# Mutating a helical minibinder against a SnoaL-like protein

The surface that the binder covers on its target, a SnoaL-like domain-containing protein from Flavobacteriales, spans one face of a helix, neighboring strands and an acidic loop. The binder has 79 residues and meets this surface with its first two helices. All structures and effects on binding described here are computed, and none has been tested by experiment.

Target sequence: MTNKEIILEIYQNDGLRNRDFLNEVLLPQFEMEWQSSSDLTILDKNQILNLADELKGNYATSNIDINYLIEEENKICIAYKHFATTIENTRDFQLIARFITIWEFENGKILKGYQISKPT

Starting binder sequence: DVEREIAYINMVRARYEARAEKARKKGDKEIEAKVLLLEINFLSRVRRKVEEGNYDPEAREILLSFLEGILKEIEERLN

Structure prediction before any mutation:
């Protein structure tokens, strides 16, 4: 898979909630720096895999609306909206957060993530 | 690393807490209670992983104490 195909699998084929897929495409030393509104968190590969499982259990539906996808060399920047329904209120389909995420690749696998999010 | 695991736990908790607060502000006590129960279930899964994992004894004690404190707080809010 190309770097772009991996990113599209993550966001358009529910790869963000797929532990086995993420385990295959993330390097063992992967880290994500994630800045939300007030919090900066650094997540390692195992924590991303655990988060995928949590997302799978917490959202009845999950849709990603891609605004921009830009590839430069070994980096892909994606800006998107995350829409979902929660399991506690399956009639409430809503915008959960807006994201801008930069993924850095090494030899066809993901080495780093840099993410800013704004929850609704 | 204990500090990274605590940071991860707090990041996931914050998502549940925001959903519970949204329900509370709308006066939806049933949805708020459902979200708090989901948060308890998350913390219970983490507790089981800590109990079953290969943490050294000091790290295990810190994580279990942290988790038990949070679980007690949330359970009191449900009552």

At the start, the binder's first helix runs from R4, paired with target E31, through Y8, M11, R15 and Y16 to R19, paired with target E88. Its second helix lays I31, V35 and L38 against the target's acidic loop, and F42, R45 and K49 against the target's helix. Mutated positions always belong to the binder.

1. R to M at position 15 appears highly beneficial to predicted binding. The first-helix arginine donates a hydrogen bond to target Y59, whereas methionine packs against that tyrosine, suggesting that a flexible nonpolar chain suits the site. Binder R19 also gains contact with target N58, and binder K26 forms a salt bridge with target D92. The mutation is kept.

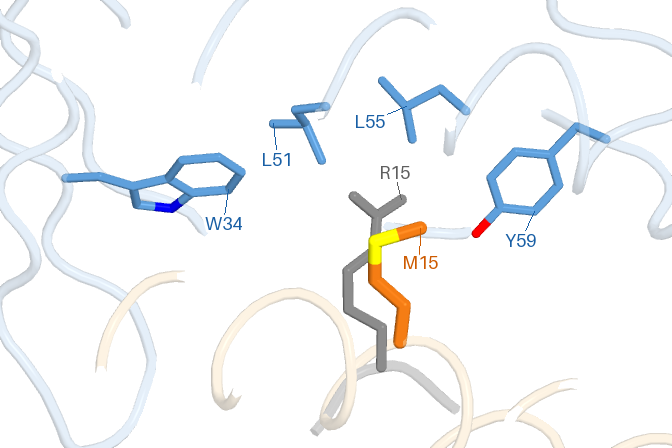
R to M at position 15 near target W34, L51, L55 and Y59, with the old side chain gray, the new one orange and target residues blue. Here and below, any dashes link polar atoms that lie close in one sampled model; the discussion ignores those that don't recur across predictions.

2. The variant with I to Y at position 31 is set against the best design so far, and its computed binding is far inferior. Both side chains reach target E88 and N89 from the second helix, although binder K26 loses its link to target D92. The larger ring may fit the loop poorly, but the contacts hardly explain so large a drop. I31 stays.

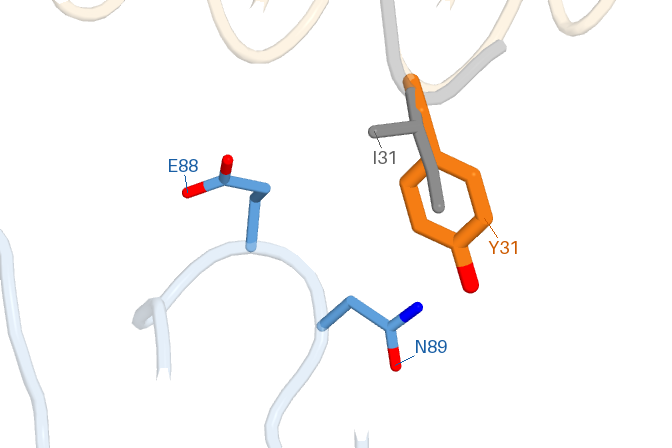
I to Y at position 31, beside target E88 and N89.

3. I'd call R to K at position 4, K to R at position 22 and F to L at position 42 a predicted loser for binding. K4 retains the salt bridge to target E31 but gives up packing with I42 and a backbone hydrogen bond to Q47. L42 only grazes target E54, where phenylalanine sits closely, while R22 preserves the pairing with target D92. Thinner packing is a plausible cause, and the set is discarded.

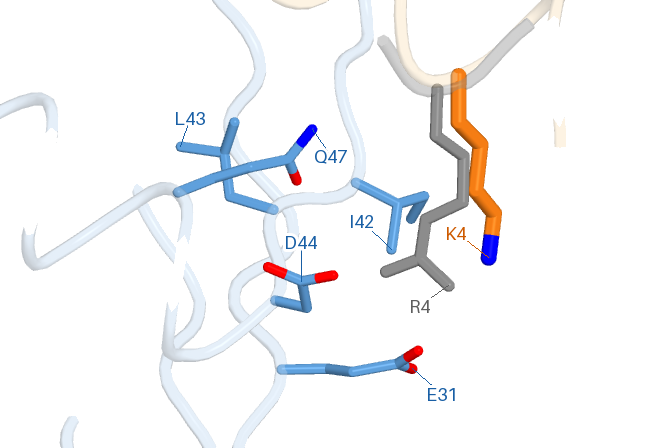
R to K at position 4, with target E31, I42 and Q47.

4. The variant with R to V at position 19 and L to M at position 38 is expected to bind much worse. Beforehand, R19 engages target N58, T86 and E88, and L38 rests on target I87. The variant cannot be placed reliably, so its contacts are unknown. Valine lacks arginine's reach and charge, which may matter, but either mutation could contribute. Neither is kept.

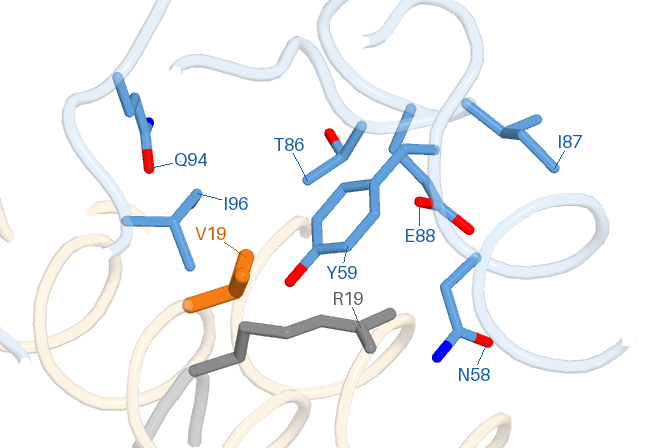
R to V at position 19, with target N58, Y59, T86 and E88.

5. Introduce A to G at position 7 and Y to F at position 16, and what you get is an improvement in modeled binding. Position 7 remains at the fringe of target T41. Without the hydroxyl, F16 loses a hydrogen bond to target N58 but still lies against it. Binder R19 now bonds to the backbone of target N58 and leans on Y59, while binder Y8 gains target N50 and binder M11 loses target L43. The first helix may be settling more favorably, though neither mutation can take sole credit. Both are carried forward.

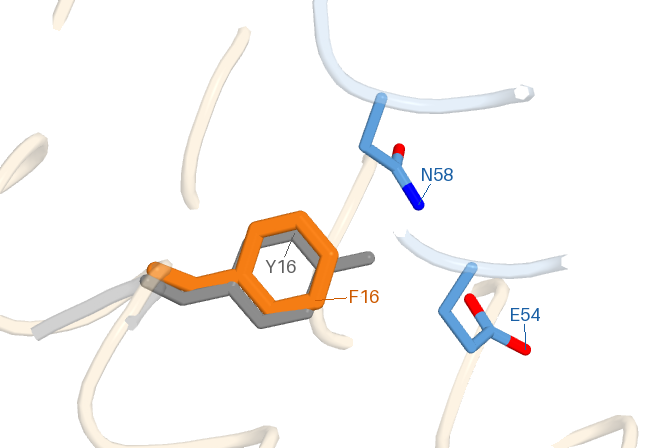
Y to F at position 16, near target E54 and N58.

6. With F to L at position 16 and K to R at position 22, predicted binding comes out about equal to the best design so far. Leucine scarcely reaches target N58, and binder M15 loses target L55. Arginine holds the salt bridge to target D92 and adds packing with Q94. These changes may offset one another, and the pair is not adopted.

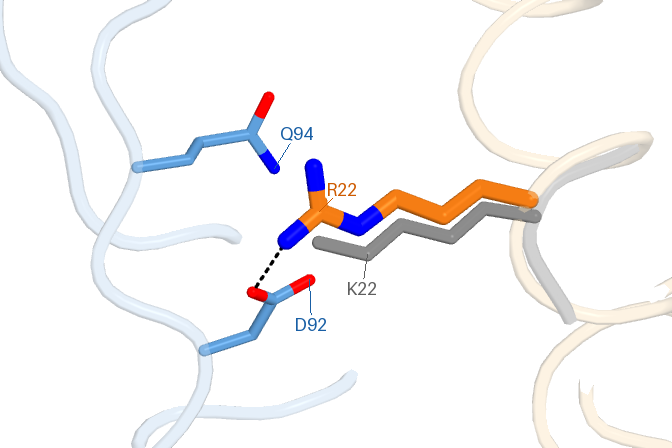
K to R at position 22, with target D92 and Q94.

7. Together, Y to E at position 8, K to Q at position 22 and K to R at position 34 appear highly detrimental to predicted binding. Y8 spreads across target L43, Q47, N50 and L51, whereas glutamate contacts only Q47. Q22 exchanges the salt bridge with target D92 for a hydrogen bond to Q94, and R34 adds a hydrogen bond to the backbone of target E88. Replacing a ring with a charge beside two leucines is the likeliest cost. All three are rejected.

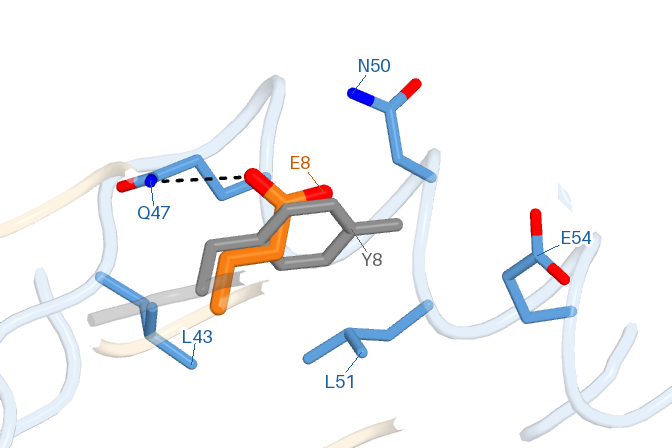
Y to E at position 8, among target L43, Q47, N50 and L51.

8. When E to R at position 51 is set against the best design so far, computed binding is indistinguishable. Neither side chain at this second-helix site makes lasting contact with the target, which probably explains why charge reversal is tolerated. Binder R19 rearranges its contacts with target N58, and the glutamate stays.

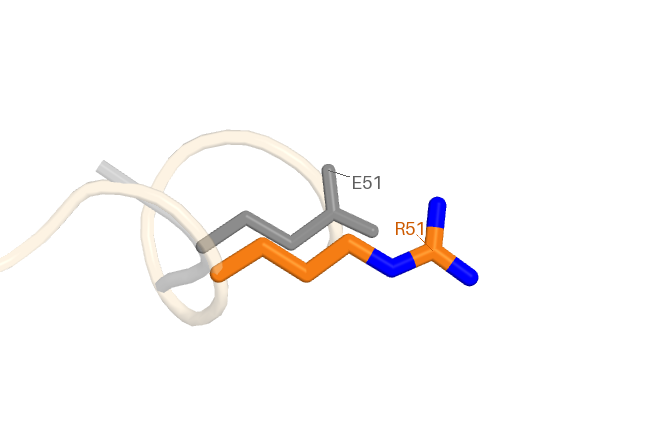
E to R at position 51, with no target residue near enough to draw.

9. I'd call M to L at position 11, K to R at position 26 and V to A at position 35 a predicted winner for binding. Leucine preserves packing with target W34 and T41, and R26 forms a salt bridge to target D92 that lysine no longer makes. A35 largely withdraws from target E88, while binder L38 gains that residue and binder I31 gains target N89. The smaller alanine may let its neighbors approach the loop, but the contributions cannot be separated. All three are kept.

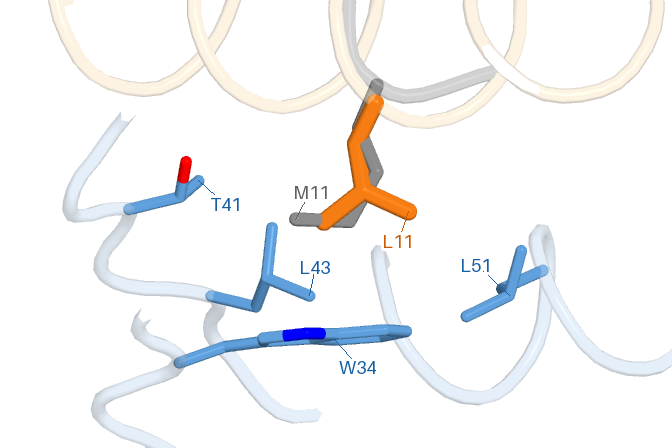
M to L at position 11, with target W34, T41, L43 and L51.

10. The variant with E to L at position 5 is expected to bind about equally. Either residue merely brushes target Q47, so leucine has little surface to cover. Binder L11 picks up target L43 without evident benefit, and E5 stays.

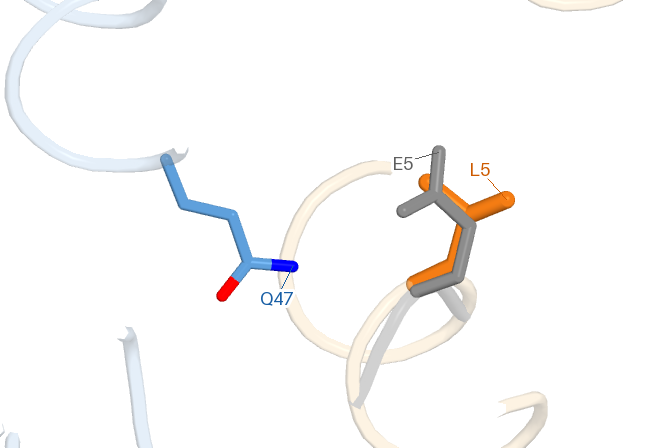
E to L at position 5, beside target Q47.

11. Introduce L to M at position 11, F to D at position 16 and K to Q at position 22, and you get a steep decline in modeled binding. M11 still meets target W34 and T41, and position 22 remains peripheral. Aspartate, however, loses the ring's packing against target N58 and may be unwelcome near acidic target E54. Binder M15 shifts from target Y59 to L55, and binder L38 loses target E88. The set is dropped.

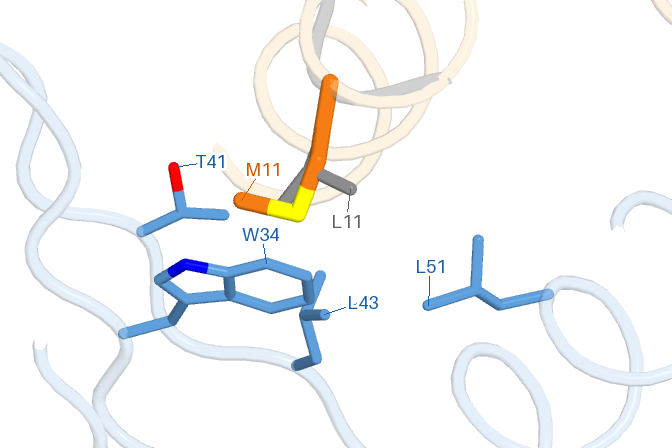
L to M at position 11, with target W34, T41, L43 and L51.

12. With K to T at position 49, predicted binding comes out level with the best design so far. The lysine by now only skims target N50, so the shorter threonine, which has no persistent contact, seems to forfeit little. K49 is retained.

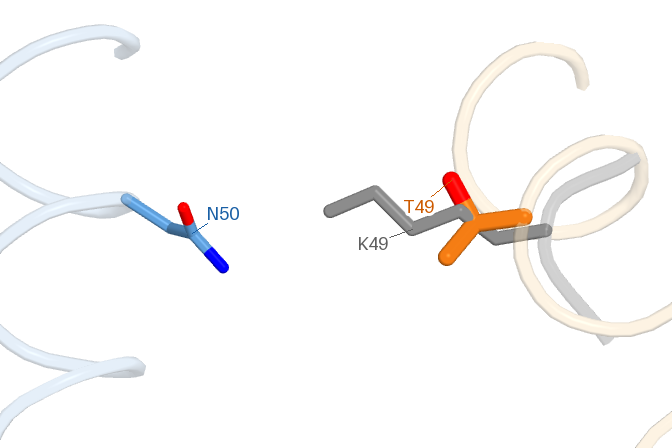
K to T at position 49, near target N50.

13. Combining F to W at position 16, F to D at position 42 and R to T at position 45 appears detrimental to predicted binding. Tryptophan still covers target N58. D42 hydrogen-bonds to that asparagine but puts a negative charge next to target E54, while T45 gives up the salt bridge to the same glutamate. Repulsion in place of aromatic packing is a reasonable explanation. None is kept.

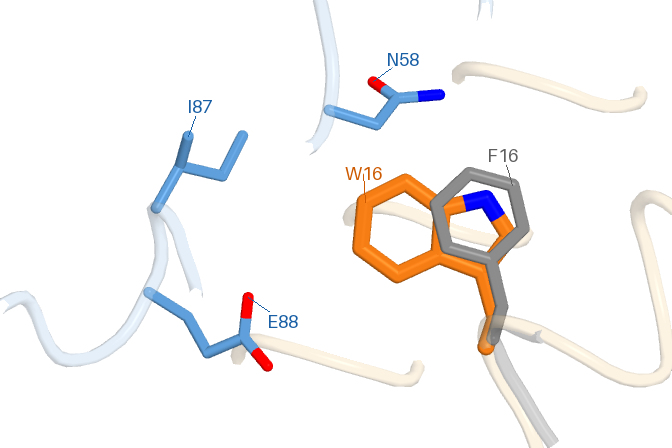
F to W at position 16, with target N58, I87 and E88.

14. The variant with M to W at position 15, I to R at position 31 and R to T at position 45 is set against the best design so far, and its computed binding is inferior. W15 touches target L51, E54 and L55 as well as Y59. R31 trades packing on target E88 for a hydrogen bond to its backbone, and T45 again leaves target E54. Broader contact need not mean better fit, and the bulkier residues may crowd their sites. The set is discarded.

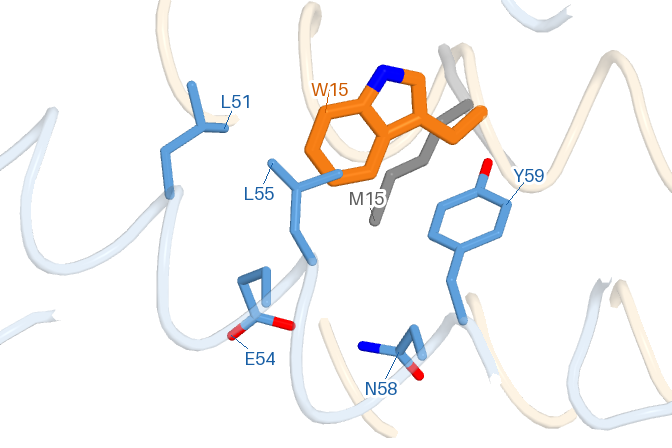
M to W at position 15, among target L51, E54, L55 and Y59.

15. I'd call E to L at position 5, R to L at position 26 and R to E at position 45 a heavy loser for predicted binding. The mutations remove the arginines paired with target D92 and E54, and no dependable bound arrangement emerges. Since L5 alone is neutral in step 10, suspicion falls on the other two, particularly a glutamate that would face target E54. None is carried forward.

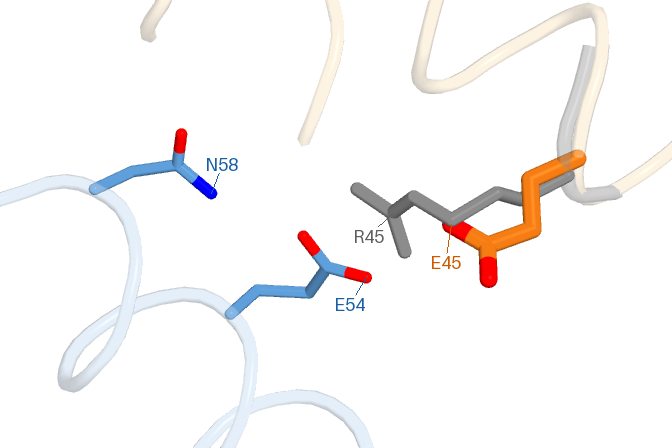
R to E at position 45, laid onto the earlier design's pose beside target E54 and N58.

16. The variant with D to S at position 28 and K to R at position 49 is expected to bind about as well as the best design so far. Position 28 lies in a binder loop without stable target contact either way, and arginine, like lysine, only grazes target N50. Binder I31 loses target E88 at no apparent cost. The pair is set aside.

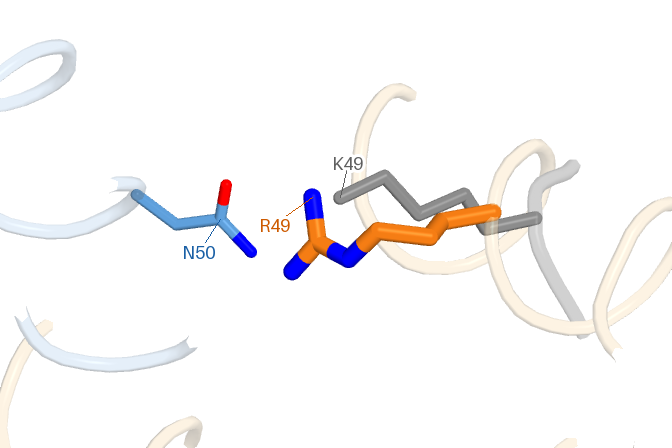
K to R at position 49, near target N50.

17. Introduce L to W at position 11 and K to S at position 22, and the result is a large decline in modeled binding. Tryptophan keeps target W34 but meets S36 instead of T41, suggesting that it is too big for leucine's place. Serine loses marginal contacts with target Q94 and L95, and binder R26 separates from target D92. Both mutations are rejected.

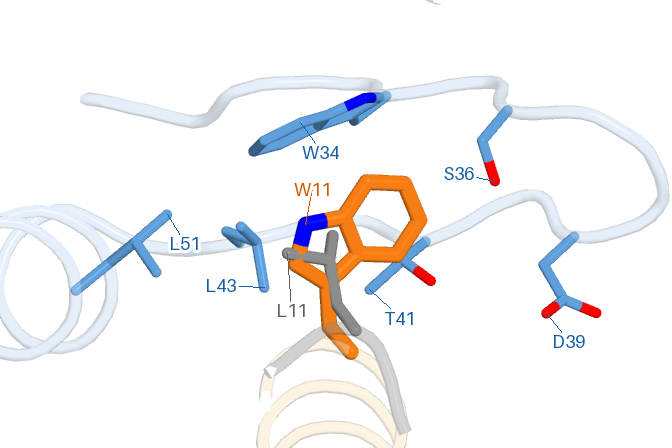
L to W at position 11, with target W34, S36 and T41.

18. With R to N at position 45, predicted binding comes out about equal to the best design so far. The salt bridge to target E54 disappears and nothing replaces it. That pairing therefore seems dispensable, which points toward the accompanying mutations in steps 13 and 14, and possibly toward repulsion in step 15. R45 stays.

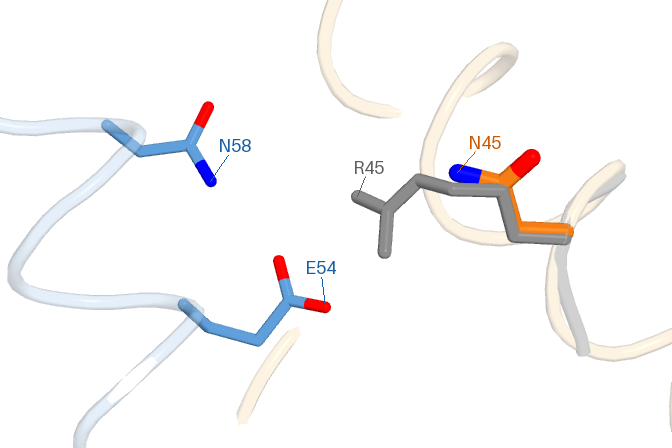
R to N at position 45, near target E54 and N58.

19. R to M at position 26 appears inconsequential for predicted binding. Methionine loses the salt bridge to target D92 and finds no other regular partner. Exposed charge pairs often contribute little because water competes for them, and this one probably does not explain the gain in step 9 by itself. R26 stays.

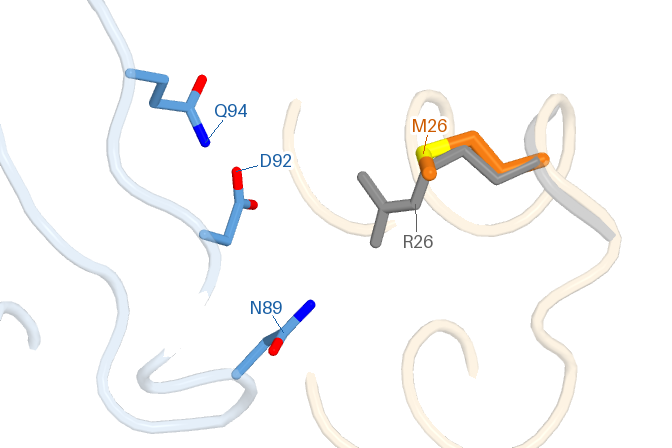
R to M at position 26, with target N89, D92 and Q94.

The best design overall is that of step 9, which carries G7, L11, M15, F16, R26 and A35. It is predicted to bind far better than the starting design, and its interface is modeled with confidence.

Final binder sequence: DVEREIGYINLVRAMFEARAEKARKRGDKEIEAKALLLEINFLSRVRRKVEEGNYDPEAREILLSFLEGILKEIEERLN

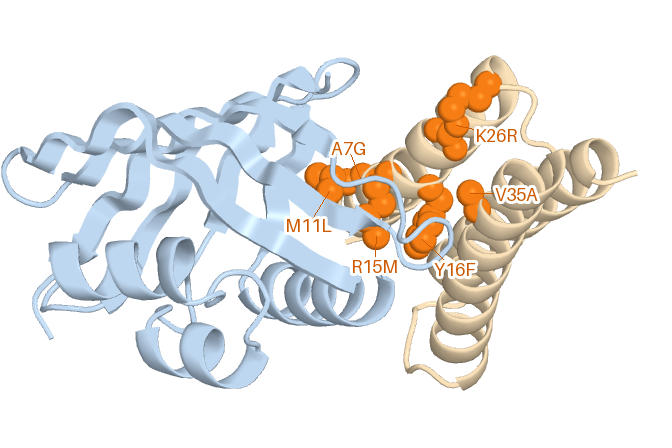
The final complex, with the target pale blue, the binder pale orange and side chains that differ from the start as orange spheres.

The predictions favor a largely nonpolar stripe along the binder's first helix. The clearest evidence supports methionine at position 15, against target Y59. Combined mutations also suggest tyrosine at position 8 over target L43 and L51, a medium-sized nonpolar residue at 11 against target W34 and T41, and phenylalanine at 16 on target N58. Arginines at 4 and 19 flank the stripe, both packing and pairing with target E31 and E88, respectively.

On the second helix, the favored design places I31 and L38 against the target's acidic loop, with a small residue at 35, and F42 against target E54. Positions 5, 28, 49 and 51 tolerate the replacements tried, and the salt bridge at either 26 or 45 can be spared individually. The predictions disfavor tyrosine at 31 and, on the less certain evidence of combined mutations, tryptophan at 11 or 15, valine at 19, and acidic residues at 8, 16, 42 or 45.